The target is an AraC-type arabinose-binding/dimerisation domain-containing protein from Enterococcus.

Target sequence: MPSYCQIISSALPLSLESIGNDWIQKTIERPNGYPLYHWVQTTSGEGEILIEGQTITLSEGQGILIPPHMPHSYKSIDSWHTCFATFNGTIQERIPKILGTDQWVLGENTTKFSYTQWIEETLEKYESHQINSLTTSKDVYSFLQQLSFGNVRTPMKIA

Starting minibinder sequence: ERILIIRFQNEDDGDYSAFFYDRDDDGDYKQLFKASFSPDDDDDDDGLLRLFGYPGRGGGNDKPRRSFYRKRPRRSGEELFEEIKEMARRLLQQ

Structure prediction before any mutation:
């Protein structure tokens, strides 16, 4: 399935910058992080995220939201395939308030909410030319809100 | 408000395509152009030139002494997508 990126001349409070699925995930090193909040989720196989001295395993249906500029690396463990989304917007610095943390957030598909289905449905809107900037902005808020509900354990820095 | 949309996909032959659309406020997509990329280049300093329709130098692979029947993709689809985003942002600023 194709991936999509959207570049808008005027900004909304929250918006979707890029989205994709069914990627063969290669090892990637990001010693300076990535410039946006981004979600990566295992769709098949298995991978690891090395982040802030920890190794986090992502099995099928498990994903991580990583804040901007946080150093990390991806490591493929077993034929790792992923889906992803990246987020921006004029209030992106307020995303920690929505999530309840300024650290990374783990999530996984449940019977009540599927992050992979959210991605698939959004991709279908791009494919059918039905994507709408305001509706997508609302849907990004809903995505982040679901992560705040599912955030059972977020790493906390010892201050 | 101007919206640039990039559709990025893997082709059946292993190449990648990026379709660039201008989207108006009515939601219609107007295709601006298409660019194609080969992941089999093992020395590809011409990524921006390929996005503008140039075929790249091609001359970077003058070394037939290796197992040239084995392809060695230089860039993953993810790396290509990130490069395309950067180029598109620069084009929109012009």
């Amino acid at each position: 399935m194709p991936s999509y990126c959207q570049i808008i001349s005027s900004a909304l409070p929250l918006s979707l910058e890029s989205i994709g699925n069914d990627w063969i995930q290669k090892t990637i090193e990001r010693p300076n992080g990535y410039p946006l909040y981004h979600w990566v989720q295992t769709t098949s196989g298995e991978g690891e995220i090395l982040i802030e001295g920890q190794t986090i395993t992502l099995s099928e249906g498990q994903g991580i939201l990583i804040p901007p500029h946080m150093p990390h690396s991806y490591k493929s463990i077993d034929s790792w395939h992923t889906c992803f989304a990246t987020f921006n917007g004029t209030i992106q610095e307020r995303i920690p308030k929505i999530l309840g943390t300024d650290q990374w957030v783990l999530g996984e598909n449940t019977t009540k909410f599927s992050y992979t289905q959210w991605i698939e449905e959004t991709l279908e809107k791009y494919e059918s030319h039905q994507i709408n900037s305001l509706t997508t902005s609302k849907d990004v808020y809903s995505f982040l809100q679901q992560l705040s509900f599912g955030n059972v354990r977020t790493p906390m820095k010892i201050a | 408000e101007r919206i640039l949309i990039i559709r990025f996909q893997n082709e059946d032959d292993g190449d990648y395509s990026a379709f660039f659309y201008d989207r108006d406020d009515d939601g219609d997509y107007k295709q601006l152009f298409k660019a194609s990329f080969s992941p089999d280049d093992d020395d590809d300093d011409d990524g921006l030139l390929r996005l503008f329709g140039y075929p790249g130098r091609g001359g970077g692979n003058d070394k037939p002494r290796r197992s040239f029947y084995r392809k060695r993709p230089r860039r993953s689809g993810e790396e290509l997508f990130e490069e395309i985003k950067e180029m598109a942002r620069r084009l929109l600023q012009q």

All structures and binding effects described here are computed, and none is measured.

## Step 1: Positions 1 and 78

For predicted binding to the target, Glu1Ser with Glu78Asp is beneficial. At the binder's tip, Ser1 gives up glutamate's packing on target Ile8 and hydrogen bond to target Ser10. In the second helix, Asp78 loses the salt bridge to target Arg30, keeps its contacts with target Trp23, Gln25 and Ile28, and adds a hydrogen bond to that tryptophan. The shorter acid may fit better, though neither replacement is tested alone. This design becomes the reference for the next comparison.

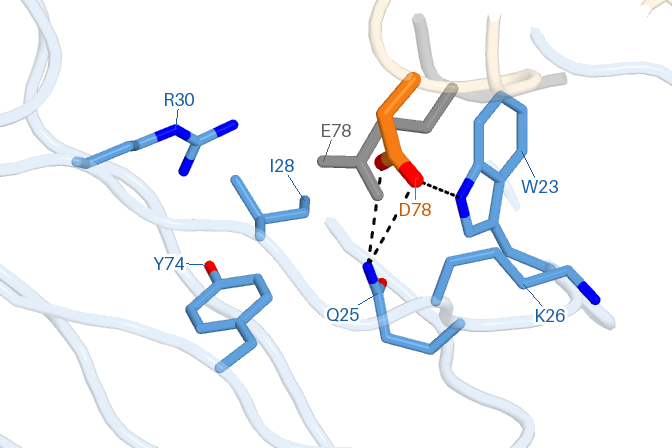
Glu78Asp near target Trp23, Gln25, Ile28 and Arg30, with the old side chain gray, the new one orange and target residues blue. In every panel, a dashed line is a polar contact in that particular model; a bond that most other predictions lack is treated as absent in the text.

## Step 2: Positions 3 and 5

Built from the reference, the Ile3Val, Ile5Asn variant is the weaker predicted binder. Both replacements lie in the binder's first strand. Val3 still packs on target Gln6 and Ile8, but Asn5 trades packing on target Tyr4 and Tyr126 for a hydrogen bond to target Gln6. Binder Arg23 and Tyr29 also lose hydrogen bonds to the target backbone. A polar amide is probably a poor substitute for hydrocarbon against aromatic rings. The reference stands.

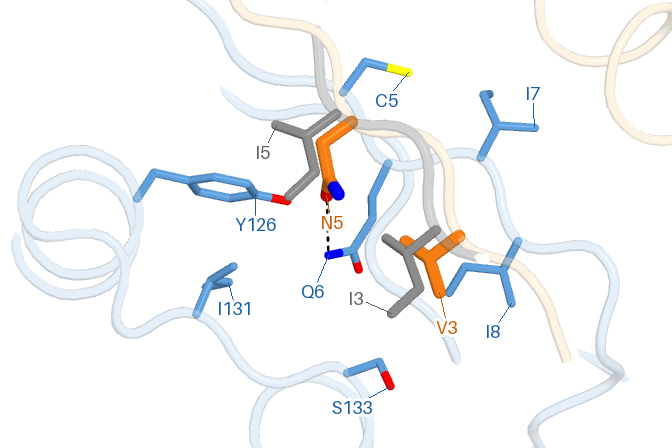
Ile3Val and Ile5Asn with target Gln6, Ile8 and Tyr126.

## Step 3: Positions 6, 81 and 85

My read on Ile6Leu, Phe81Arg and Lys85Ser is probably a large loss in predicted affinity. The variant has no reliable placement, so only the old contacts can guide us. All three original residues touch target Cys5. Phe81 also packs on target Trp23 and Phe84, while Lys85 forms a salt bridge with target Glu17. Putting a charge into that hydrophobic cluster and removing the bridge could each be costly. None is kept.

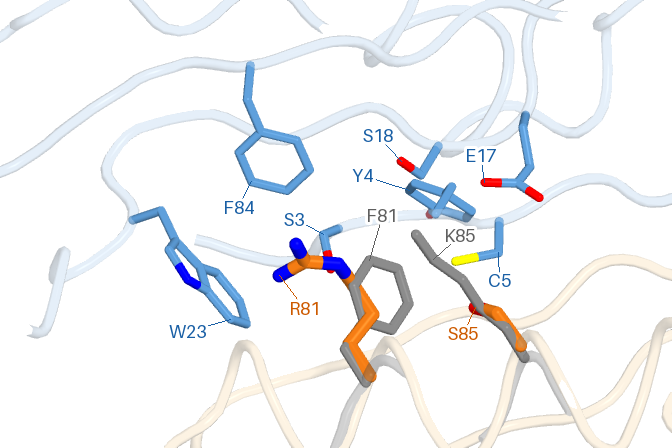
Phe81Arg and Lys85Ser with target Cys5, Glu17, Trp23 and Phe84.

## Step 4: Positions 3, 29, 38 and 92

If you make Ile3Val, Tyr29Trp, Ser38Thr and Leu92Ile, predicted binding goes up. In the binder's third strand, Tyr29 touches target His129 and hydrogen-bonds to the backbone of target Tyr126. Trp29 drops that bond but spreads its larger ring across target Tyr4, Tyr126 and His129. Val3 and Ile92 keep their predecessors' partners, and Thr38 has no lasting contact. The broader aromatic packing is a plausible, unproven cause. All four enter the reference.

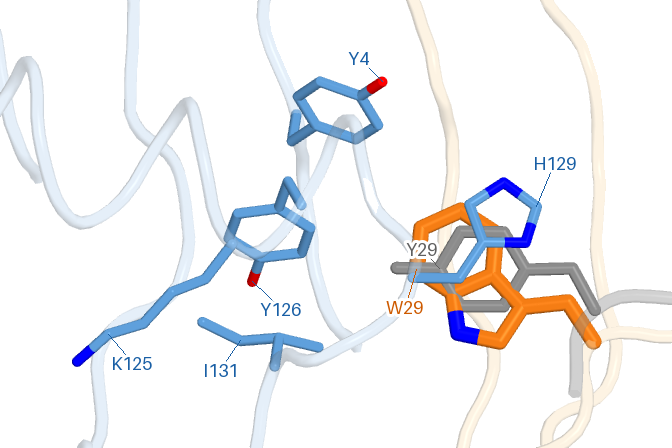
Tyr29Trp with target Tyr4, Tyr126 and His129.

## Step 5: Positions 5 and 8

Next come Ile5Gln and Phe8His. Predicted verdict: a large loss. No dependable complex emerges. In the reference, Ile5 rests on target Tyr126, and Phe8 packs on target Trp23 while pairing its backbone with target Ser3. Making both side chains more polar may undermine the packing that holds this strand in place. Both are discarded.

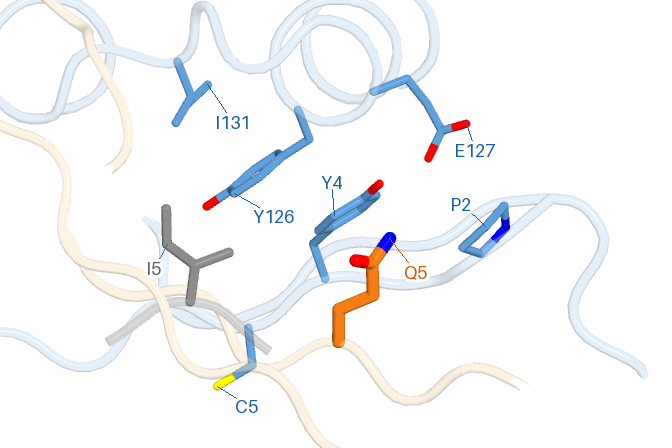
Ile5Gln, with the variant laid onto the earlier design's pose, near target Tyr4 and Tyr126.

## Step 6: Positions 3, 23 and 88

Carrying Val3Thr, Arg23Gln and Ala88Gly, the modelled complex appears more stable than the reference. Thr3 only grazes target Gln6 and Ile8, where valine packs. Gln23, in the second strand, keeps the hydrogen bond to the backbone of target Ile131 but loses one to target Ser133. Gly88, like alanine, just brushes target Ile7. These thinner contacts do not explain the gain. All three are carried forward.

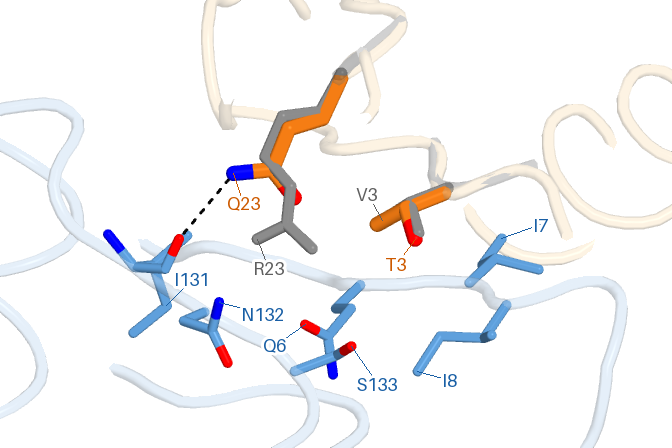
Val3Thr and Arg23Gln with target Gln6, Ile8, Ile131 and Ser133.

## Step 7: Positions 6, 29 and 82

For predicted binding, the combination of Ile6Val, Trp29His and Glu82Lys is very harmful. Val6 keeps its backbone pairing with target Cys5 but no longer packs on it. His29 hydrogen-bonds to target His129 yet leaves target Tyr4 and Tyr126. Lys82, in the second helix, loses glutamate's packing and hydrogen bond with target Tyr34. With several patches weakened together, blame cannot be assigned to one. The reference is unchanged.

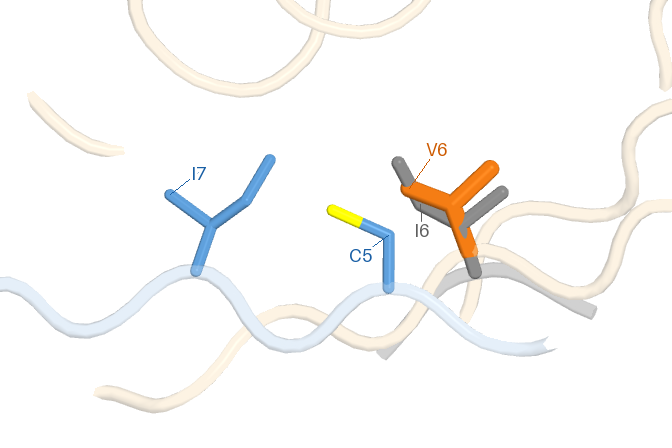
Ile6Val with target Cys5 and Ile7.

## Step 8: Positions 1, 5, 6 and 92

The variant with Ser1Glu, Ile5Asn, Ile6Val and Ile92Leu is expected to bind more weakly than the reference. Glu1 packs on target Ser10, while Val6 and Leu92 keep their predecessors' contacts. Asn5 again abandons target Tyr126 to bond with target Gln6, and binder Arg89 loses its salt bridge to target Glu17. Together with steps 2 and 5, this suggests that position 5 prefers a hydrophobic residue. Nothing is retained.

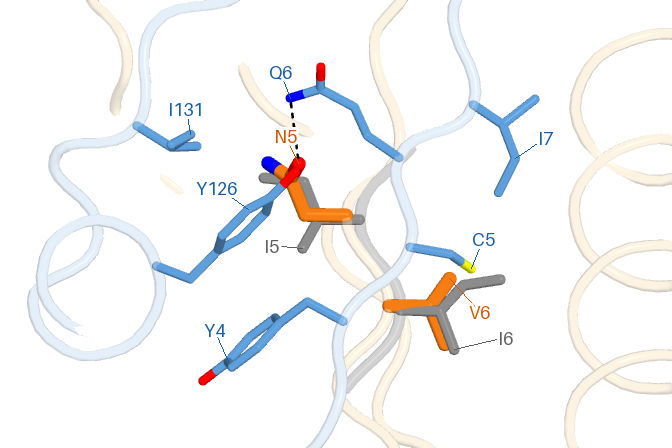
Ile6Val and Ile5Asn with target Cys5, Gln6 and Tyr126.

## Step 9: Positions 4, 23 and 78

Leu4Ile, Gln23Phe and Asp78Ser read as a probable loss in computed affinity. Ile4 keeps its backbone pairing with target Ile7 but stops packing on it. Phe23 leans on target Ile131 and cannot hydrogen-bond through its side chain. Ser78 still touches target Trp23, but loses the hydrogen bonds to target Trp23 and Gln25 and the packing on target Ile28. The missing polar contacts may matter most. The reference stays.

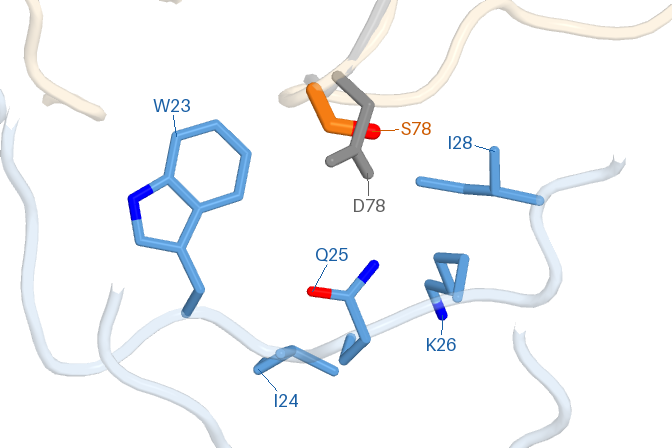
Asp78Ser with target Trp23, Gln25 and Ile28.

## Step 10: Positions 69 and 75

If you make Tyr69Thr and Arg75Asp, predicted binding goes down. Neither loop position holds a steady target contact before or after. Elsewhere, binder Ile6 and Gln9 lose their packing on target Cys5 and Pro2, respectively. The effect may be indirect, through the binder's fold or charge, but the contacts do not settle it. Both are dropped.

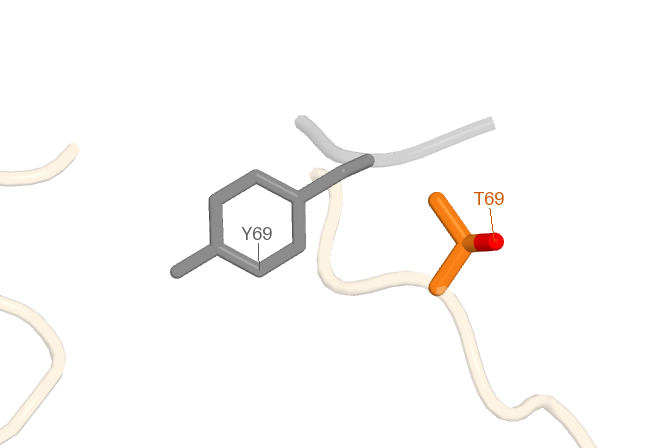
Tyr69Thr, with the old binder laid onto the new pose and no target residue near enough to draw.

## Step 11: Positions 85 and 92

Consider Lys85Gln and Ile92Trp, both in the second helix. Computed verdict: a large loss. Neutral Gln85 still reaches target Cys5 and Tyr34, but loses the salt bridge to target Glu17 and the hydrogen bond to target Ser18. Bulky Trp92 packs on target Ile7 and Ser9 but no longer on target Ile8. As in step 3, the positive charge at 85 looks valuable, although the tryptophan may share the blame. Neither is kept.

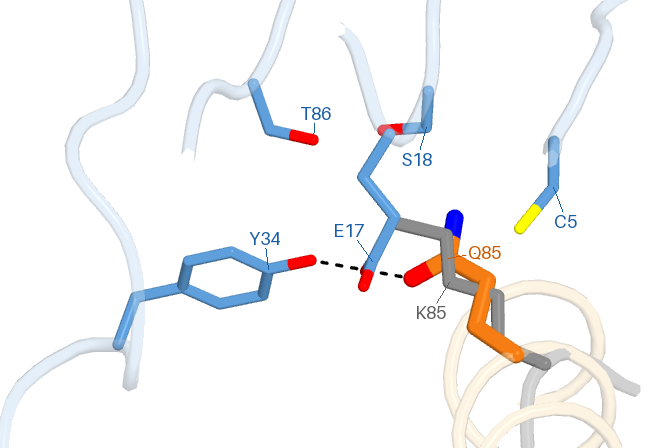
Lys85Gln with target Cys5, Glu17, Ser18 and Tyr34.

## Step 12: Positions 1, 2, 7 and 29

With Ser1Tyr, Arg2Val, Arg7Phe and Trp29Asn, the modelled complex appears far less stable than the reference. Its geometry is too uncertain to read. In the reference, Ser1 hardly touches the target and Arg2 bonds to target Ser9 through its backbone. Arg7 hydrogen-bonds to target Tyr4 and forms a salt bridge with target Glu127, which phenylalanine cannot do. Asparagine also lacks Trp29's broad ring. These last two changes are the likelier causes. The reference holds.

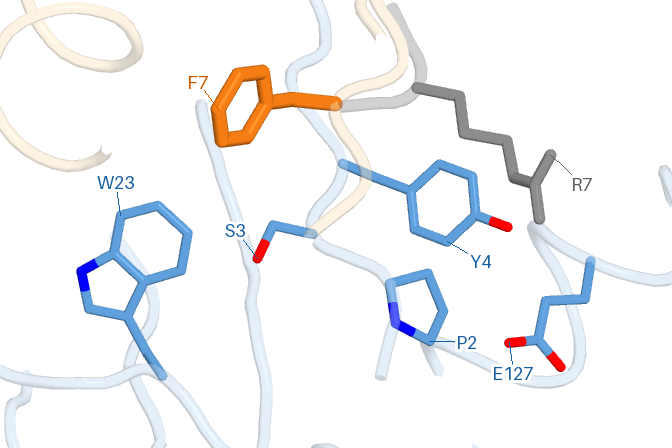
Arg7Phe with target Pro2, Tyr4 and Glu127.

## Step 13: Positions 23 and 29

Gln23His with Trp29Phe is harmful to predicted binding. His23 packs on target Ile131 instead of bonding to its backbone, as phenylalanine does in step 9. Phe29 keeps target Tyr126 and His129 and gains target Ile131, but misses target Tyr4. New hydrogen bonds from binder Asp25 to target Ser133 apparently do not compensate. Both replacements are set aside.

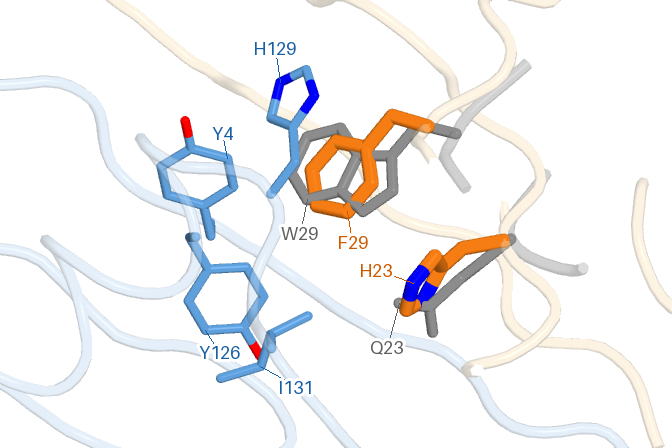
Trp29Phe and Gln23His with target Tyr4, Tyr126, His129 and Ile131.

## Step 14: Positions 1, 37, 69 and 91

The Ser1Asp, Phe37Val, Tyr69Thr, Leu91Ile variant is predicted to be neither stronger nor weaker than the reference. Asp1 turns a glancing contact with target Ser10 into packing, and the other positions have no steady contact either way. Since Tyr69Thr is tolerated here, Arg75Asp becomes the likelier problem in step 10. The reference remains.

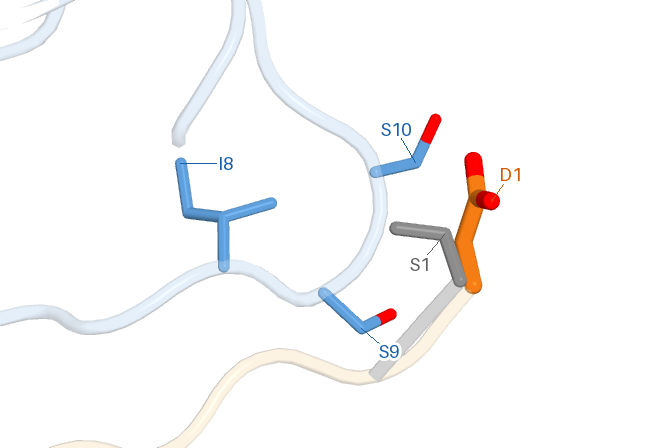
Ser1Asp with target Ile8, Ser9 and Ser10.

## Step 15: Positions 4 and 81

My read on Leu4Ile and Phe81Trp is probably no real difference in predicted affinity. Ile4 again keeps only its backbone pairing with target Ile7, so it seems unlikely to explain step 9 alone. Trp81 retains target Ser3, Cys5, Ser18 and Trp23, and exchanges target Phe84 for Tyr4. Either aromatic ring seems to suit this site. Neither replacement is adopted.

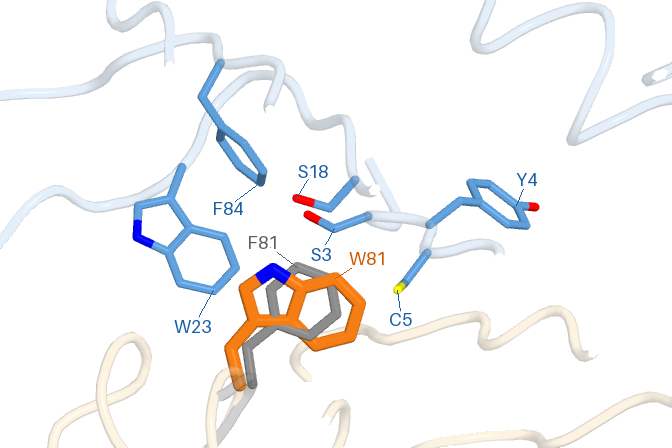
Phe81Trp with target Tyr4, Cys5, Trp23 and Phe84.

## What the target wants

The best design is the reference from step 6, carrying Glu1Ser, Ile3Thr, Arg23Gln, Tyr29Trp, Ser38Thr, Glu78Asp, Ala88Gly and Leu92Ile. It is predicted to bind far better than the start, with a confidently modelled interface.

Final sequence: SRTLIIRFQNEDDGDYSAFFYDQDDDGDWKQLFKASFTPDDDDDDDGLLRLFGYPGRGGGNDKPRRSFYRKRPRRSGDELFEEIKEMGRRLIQQ

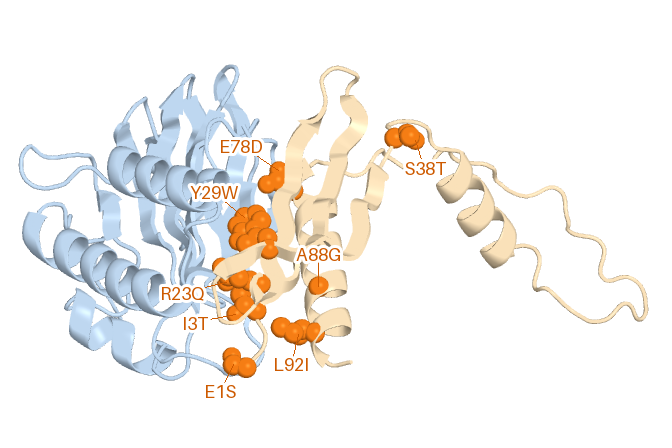
The final complex, with the target pale blue, the binder pale orange and side chains that differ from the start as orange spheres.

Because replacements come in groups, preferences at single positions are inferences. The predictions favor a binder strand whose backbone at positions 2, 4, 6 and 8 pairs with target Ser9, Ile7, Cys5 and Ser3. Around it they favor hydrophobic packing: binder Ile5 and Trp29 on target Tyr126, Ile6 on target Cys5, Phe8 and an aromatic residue at 81 on target Trp23, and a medium-sized aliphatic residue at 92 on target Ile7.

They also favor positive charges at binder positions 85 and 89 for target Glu17, and at 7 for target Glu127. Binder Asp78 supplies hydrogen bonds to target Trp23 and Gln25, Glu82 to target Tyr34, and Gln23 to the backbone of target Ile131.

The changes to avoid, by these predictions, are polar residues at binder positions 5 and 8, a charge at 81, rings at 23, side chains smaller than tryptophan at 29, and the loss of Arg7 or Lys85.